The target is a GIY-YIG nuclease family protein from Bacteroidota: MRQYNFFTYILTNHDRTVLYTGVTKDLEIRLIQHYFGSDNKDSFTAKYKCFYLVWFERHQYVQHAIDKEKQIKGLSRNKKIAMIEAENKNWTFLNKEIMEWPPIDPRADSSLRSE

The starting binder was a 126-residue nanobody, numbered sequentially along its chain: EVQLVESGGGLVQAGDSLRLSCTASGRVDSIDFMAWFRQAPGKEREFVSVIRLYKDKPDYADSVRGRFSISADSAKNTVYLQMNSLKPEDTAVYYCAVGFGALSRDLELAEKWDHWGQGTQVTVSS

A model of the two together, with the target as the first chain:
């Protein structure tokens, strides 16, 4: 089946002081990868503990998600904050909208293994 | 700028089934939720069912749970409501709604939705 769901997303740390922008075709798997550090302890999200989803947008087409990611990465911090607060005024962590949180270590859970 | 077209309503007898469809067009790229509400004569529009377009995690009003089933086809930007074991109290105009936002709070409240279809009449006779 063709993939019709792509996601642009923003993560933050617990204190909401650092922002990370990404794109994925599987937001649940990607959140798990960020949380456990997926073999890259030096990644931005691992270093700053940016595990908490505060904004995301579904796109039917991958290029639209990529274009949105580029747009967001070009915004000033104040404009990113305004964009987040327009939909998520209280900076609620949205991880539970996507999956059970905190996640189970994928090395111990065969239901999350994929090729 | 999003348009919603419902179909599948009609007159049926108690115990019958109907399947409603709603197709979105225009601004569909970032739809998160699609929902069904209904309005009986003299009553407020009430929640029936909702689904996140890209995740099979439906929710239902208690009055229809177990009898109605919502599903979505994200490739067609279409939501369906399969209504089984229909009762006269299910008689209403059924409205489709879409939501552009990640949060699932207060989705049962009609005032949280800004984008509605024209409605389709379902009439269940005894």
């Amino acid at each position: 089946m063709r993939q019709y769901n792509f996601f642009t997303y923003i993560l933050t740390n617990h204190d909401r002081t650092v922002l990370y922008t990404g794109v994925t075709k599987d937001l649940e798997i990607r959140l798990i990868q960020h949380y456990f550090g997926s073999d890259n302890k030096d990644s931005f999200t691992a270093k700053y503990k940016c595990f908490y989803l505060v904004w995301f947008e579904r796109h039917q087409y991958v290029q639209h998600a990529i274009d949105k990611e580029k747009q967001i990465k070009g915004l000033s911090r104040n404009k990113k904050i305004a964009m987040i607060e327009a939909e998520n005024k209280n900076w609620t962590f949205l991880n539970k909208e996507i999956m059970e949180w905190p996640p189970i270590d994928p090395r111990a859970d065969s239901s999350l293994r994929s090729e | 700028e999003v348009q919603l077209v419902e179909s599948g309503g009609g007159l049926v007898q108690a115990g019958d089934s109907l399947r409603l469809s709603c197709t979105a067009s225009g601004r569909v790229d970032s739809i998160d939720f699609m929902a069904w509400f209904r309005q009986a004569p003299g009553k407020e529009r009430e929640f029936v069912s909702v689904i996140r377009l890209y995740k099979d995690k439906p929710d239902y009003a208690d009055s229809v749970r177990g009898r109605f089933s919502i599903s979505a086809d994200s490739a067609k930007n279409t939501v369906y409501l399969q209504m089984n074991s229909l009762k006269p109290e299910d008689t209403a105009v059924y409205y489709c709604a879409v939501g552009f936002g990640a949060l699932s709070r207060d989705l049962e409240l009609a005032e949280k939705w800004d984008h509605w279809g024209q409605g389709t009449q379902v009439t269940v006779s005894s």

The site centred on the target strand running from V54 to H59. The binder's CDR1 lay against target E57 through Q60 and the helical H64, CDR2 reached target F7, R58 and E97, and CDR3 met target F56, L94 and E97. All structures and binding changes here were computed from predicted interfaces, not measured. Each step mutated the best design so far, the current lead.

## Step 1: S30→Y

Binder S30, in CDR1, rested against target E57. Tyrosine was evaluated there, and the predicted effect on binding was strongly unfavorable. No reliable pose emerged; the ring may have been too bulky so close to the target strand.

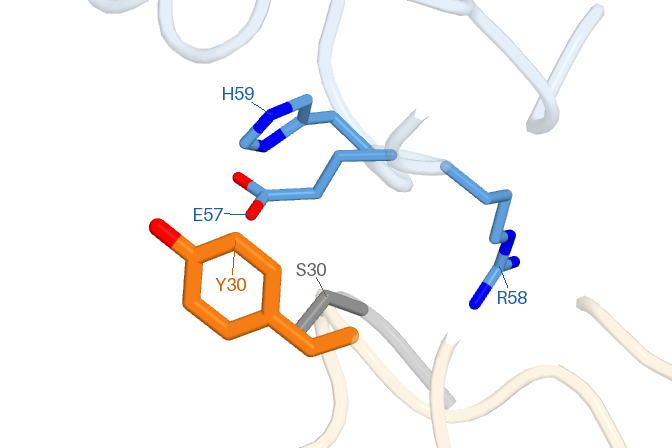
S30→Y overlaid on the earlier pose near target E57, R58 and H59, with the old side chain gray, the new one orange and target residues blue. Dashes in these pictures mark polar contacts in a single prediction; a bond that most other predictions lack is treated as absent in the text.

## Step 2: A102→E

In CDR3, A102 touched target F56. With glutamate there, predicted binding went down sharply. The complex could not be modelled with confidence, plausibly because a carboxylate suited neither that ring nor the nearby target E87.

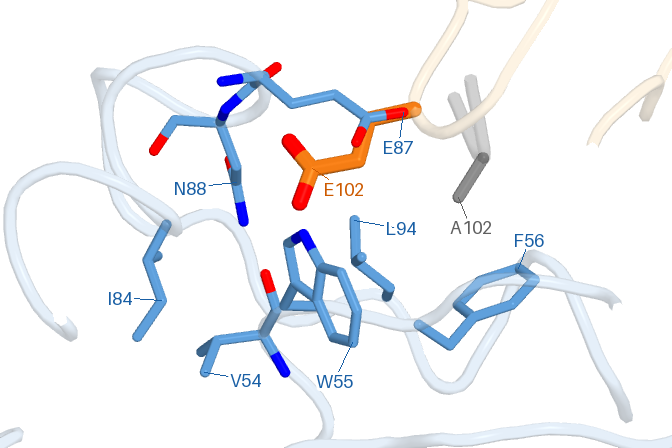
A102→E overlaid on the earlier pose near target F56, E87 and L94.

## Step 3: R52→S

R52 of CDR2 formed a salt bridge with target E97. Edited to serine, the binder was expected to bind far less strongly. Its placement became uncertain, presumably because a short, neutral side chain could not replace the charge pair.

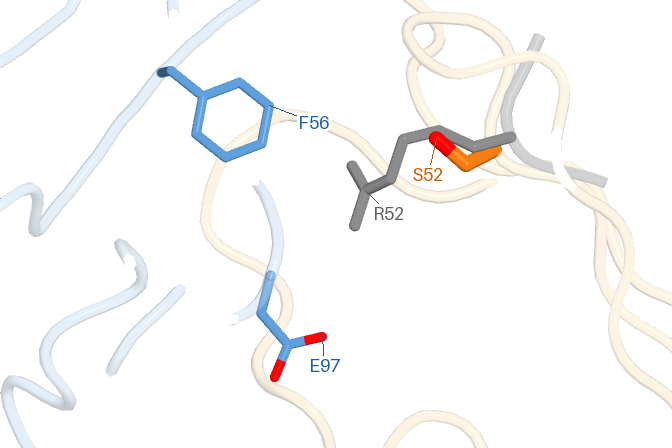
R52→S with target F56 and E97.

## Step 4: R52→V + A102→S + S104→E

Binder R52 paired with target E97, which also hydrogen-bonded to CDR3's S104, while binder A102 met target F56. With these mutations, the prediction was for much less avid binding. There was no dependable pose. Removing a positive charge and adding a negative one near target E97 could explain it, though no mutation was isolated.

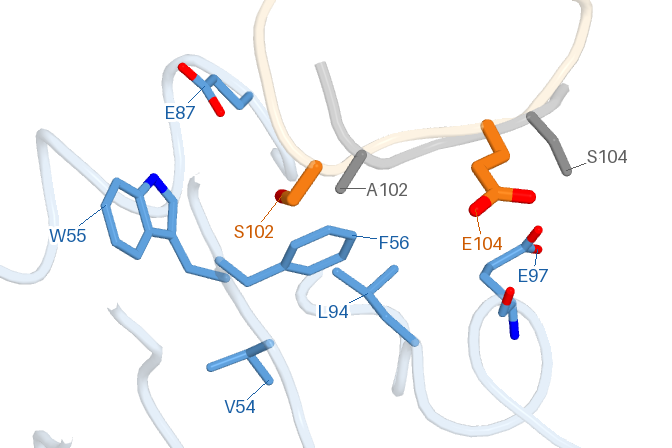
A102→S and S104→E with target F56, L94 and E97.

## Step 5: D29→E + Y54→V + L103→I

CDR1's D29 hydrogen-bonded to target R58, H59, Q60 and H64. CDR2's Y54 lay on target N5, F7 and R58, and CDR3's L103 on target L94. Carrying these mutations, the modelled complex appeared far less stable than the current lead. No convincing arrangement was found; changes of length or shape at any of these positions could have spoiled the fit.

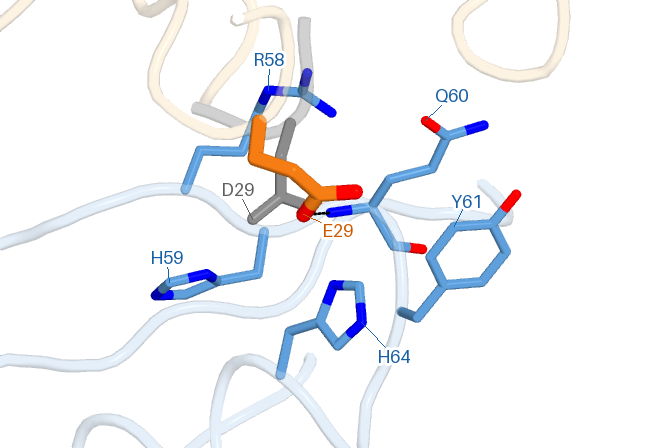
D29→E with target H59, Q60 and H64.

## Step 6: L53→D

L53 in CDR2 only grazed target R58. The computed call on aspartate was strongly unfavorable. The binder had no trustworthy placement, a loss that so faint a contact does not explain.

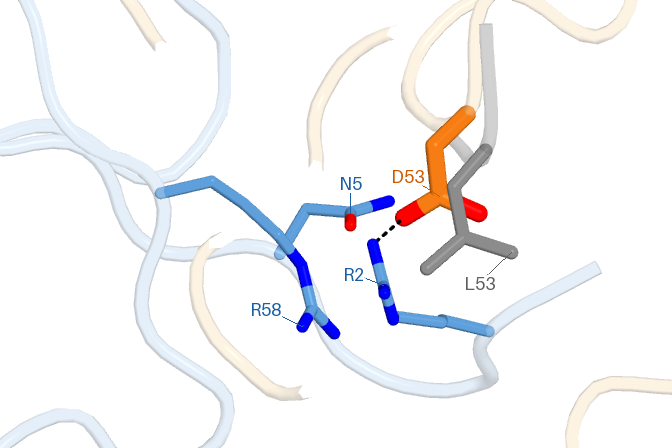
L53→D with target R2, N5 and R58.

## Step 7: D29→E + R52→K + L103→Y

Binder D29 held the target around H59 and H64, binder R52 paired with target E97, and binder L103 touched target L94. When all were mutated, predicted binding fell steeply. The pose was unresolved although every charge was conserved, suggesting that geometry mattered somewhere among these positions.

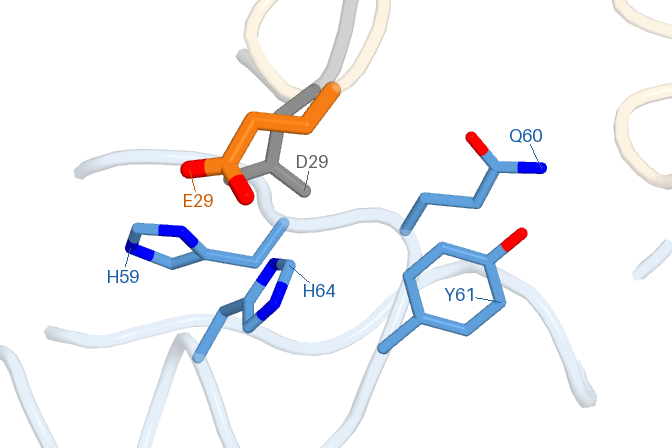
D29→E with target H59, Q60, Y61 and H64.

## Step 8: Y54→I

The ring of binder Y54 spanned target N5, F7 and R58. With isoleucine instead, the binder was expected to bind far more weakly. No firm pose resulted, so this interface probably depended on the ring's broad packing.

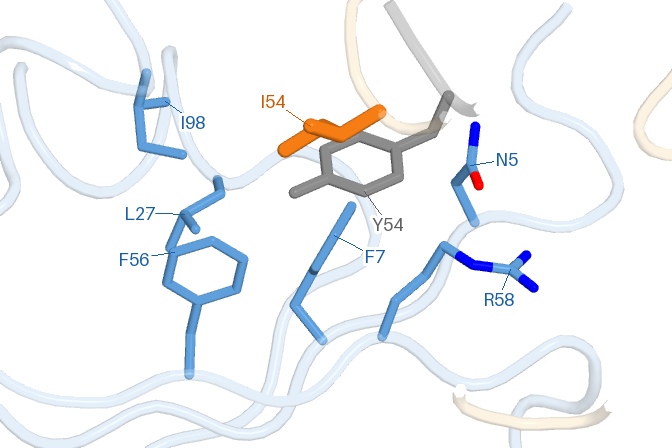
Y54→I with target N5, F7, F56 and R58.

## Step 9: L103→D

Binder L103 made a hydrophobic contact with target L94. With aspartate, modelled binding looked much less avid. The binder could not be placed reliably, likely because burying a charge against leucine is costly.

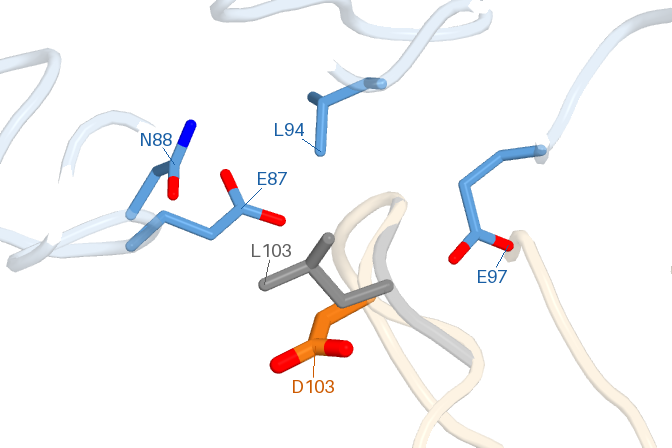
L103→D overlaid on the earlier pose near target E87, L94 and E97.

## Step 10: A102→V

Binder A102 offered target F56 just a methyl group. Carrying valine, the predicted complex appeared about as stable as the current lead, which remained the starting design. Valine kept that contact and reached target L94, suggesting room for a larger nonpolar group.

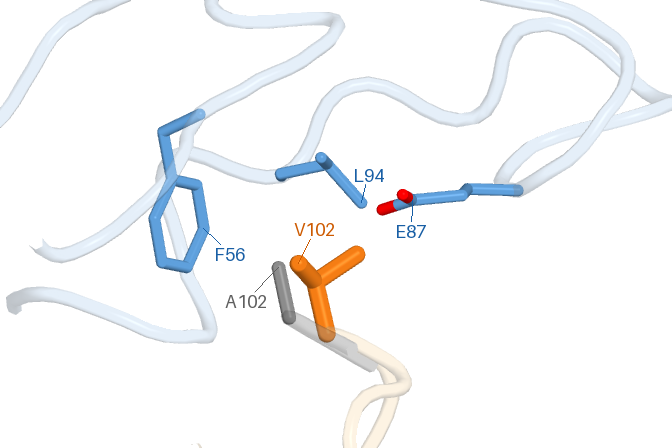
A102→V with target F56, E87 and L94.

## Step 11: D32→H

D32 in CDR1 merely brushed target F56 and R58. Histidine was evaluated, and the predicted effect was favorable, making this the current lead. Binder H32 packed along target F56, E57 and R58 and hydrogen-bonded to the R58 backbone. Binder L53 also settled onto target R58, while binder K55 lost its salt bridge to target E28. The ring probably covered the strand better, and removing an acid beside target E57 may have helped.

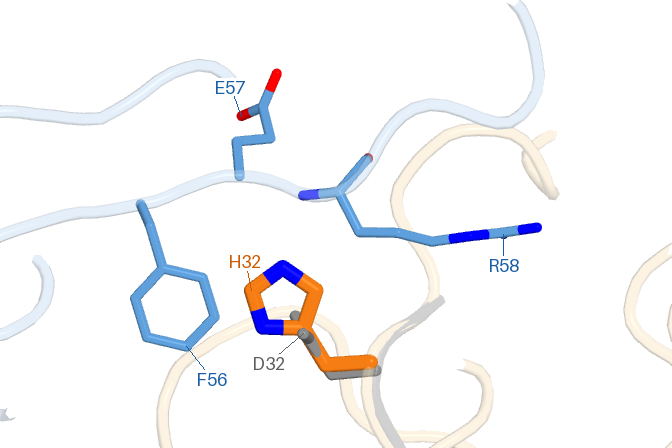
D32→H with target F56, E57 and R58.

## Step 12: R52→S

In the H32 lead, binder R52 still paired with target E97. With serine, predicted binding went down. S52 made no lasting contact. New backbone-mediated hydrogen bonds, from binder I31 to target R58 and binder K55 to target E97, apparently could not repay the lost salt bridge.

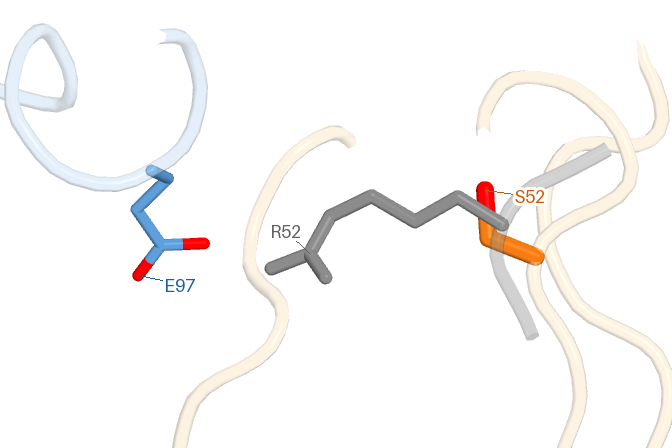
R52→S with target E97.

## Step 13: Y54→I

Binder Y54 now touched target F56 as well as N5, F7 and R58. Given isoleucine, the binder was expected to bind far less strongly than the current lead. Again no credible pose emerged, suggesting that binder H32 had not made the tyrosine dispensable.

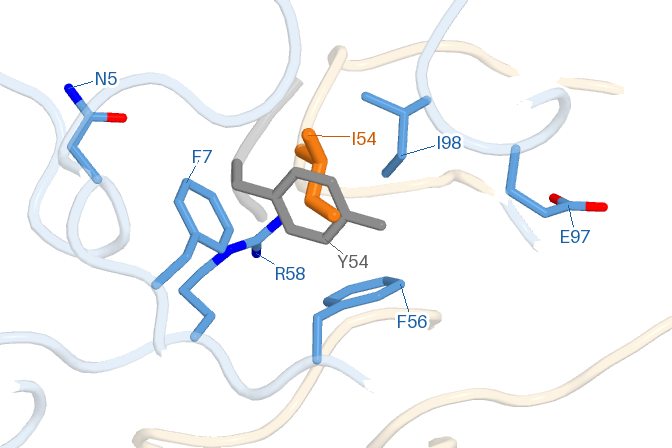
Y54→I with target F7, F56, R58 and I98.

## Step 14: I31→Y + F33→M + A102→D

In CDR1, I31 skimmed target R58 and F33 had no steady partner; binder A102 sat on target F56. With these mutations, binding was predicted to be much less avid. The pose was uncertain. An acid at binder position 102 was a likely culprit, as in step 2, but the CDR1 mutations could have contributed.

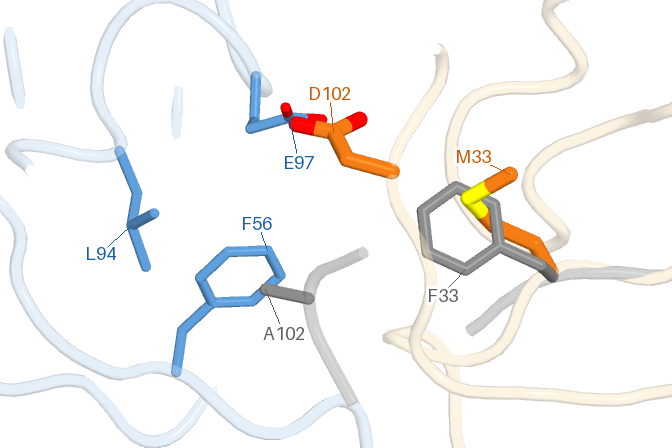
A102→D and F33→M overlaid on the earlier pose near target F56, L94 and E97.

## Step 15: S30→K + K55→Y + S104→N

Binder S30 touched target E57, CDR2's K55 hydrogen-bonded to the target I98 backbone, and binder S104 now scarcely reached target E97. Carrying these mutations, the modelled complex appeared less stable than the current lead.

Binder K30 formed a salt bridge with target E57 and touched H59. Binder Y55 lay on target I98 and hydrogen-bonded to the target E28 backbone, while N104 stayed marginal. Elsewhere, binder S74 and L103 gained contacts with target N5 and E87 respectively, and binder L53 lost its packing on target R58. These mixed changes do not readily explain the decline.

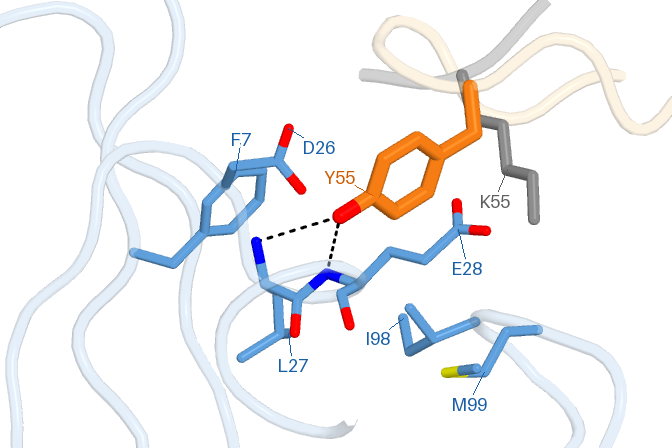
K55→Y with target E28, I98 and M99.

## Step 16: S30→G + Y54→I + A102→L

Binder S30 lay on target E57, binder Y54 across target N5, F7, F56 and R58, and binder A102 on target F56. The computed call on the combination was favorable, and it became the current lead.

Binder L102 packed against target W55, F56, E87 and L94, and binder I54 against target F7, F56 and I98. Binder G30 made a main-chain hydrogen bond with target R58, while binder D29 lost its backbone bonds to target R58 and Q60. Binder R52, L103 and S104 all gained contact with target E97.

Since Y54→I alone had scored poorly twice, its companions evidently changed the context. Leucine may have supplied enough hydrophobic packing to spare the tyrosine, and glycine may have let CDR1 adjust, but their contributions were not separated.

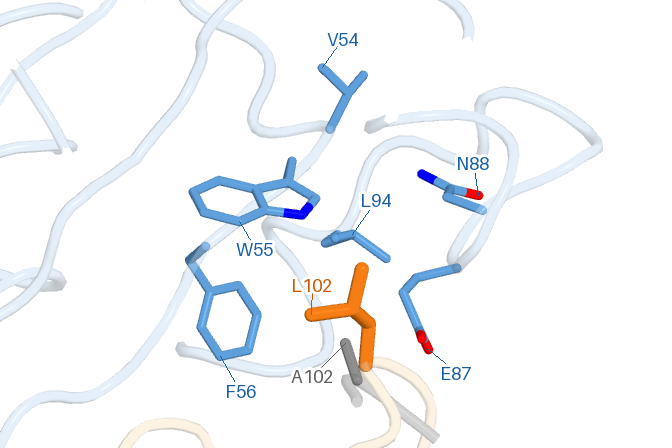
A102→L with target W55, F56, E87 and L94.

## Step 17: L103→D

Binder L103 now lay against target L94 and E97. With aspartate, predicted binding dropped sharply. No reliable pose remained, probably because the mutation removed nonpolar packing and set one acid beside another.

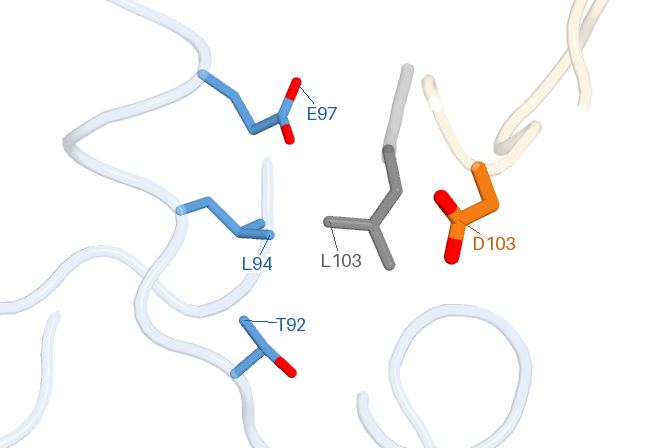
L103→D overlaid on the earlier pose near target T92, L94 and E97.

## What the target wants

The best design came from step 16 and carried S30→G + D32→H + Y54→I + A102→L. It was predicted to bind far better than the start, with moderate confidence in its interface.

Its sequence was: EVQLVESGGGLVQAGDSLRLSCTASGRVDGIHFMAWFRQAPGKEREFVSVIRLIKDKPDYADSVRGRFSISADSAKNTVYLQMNSLKPEDTAVYYCAVGFGLLSRDLELAEKWDHWGQGTQVTVSS

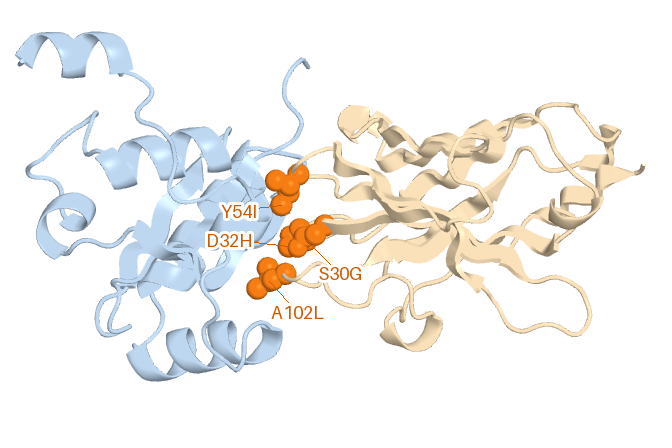
The final complex, with the target pale blue, the binder pale orange and side chains that differ from the start as orange spheres.

The predictions favored a binder that followed the target's F56–H59 strand and covered the hydrophobic surface beside it. Along the strand, that meant histidine at binder position 32, with G30 bonding through its backbone and D29 retained against target H59, Q60 and H64. Over target F7, F56, L94 and I98, it meant nonpolar side chains at binder positions 54, 102 and 103, although isoleucine at 54 was favored only alongside G30 and L102. Target E97 was best served by binder R52, supported by hydrogen bonds from S104.

The predictions argued against acids at binder positions 53, 102 and 103, tyrosine at 30, and giving up the arginine at 52. Extra contacts alone did not ensure a better prediction, and a mutation disfavored by itself could still belong to a favored combination.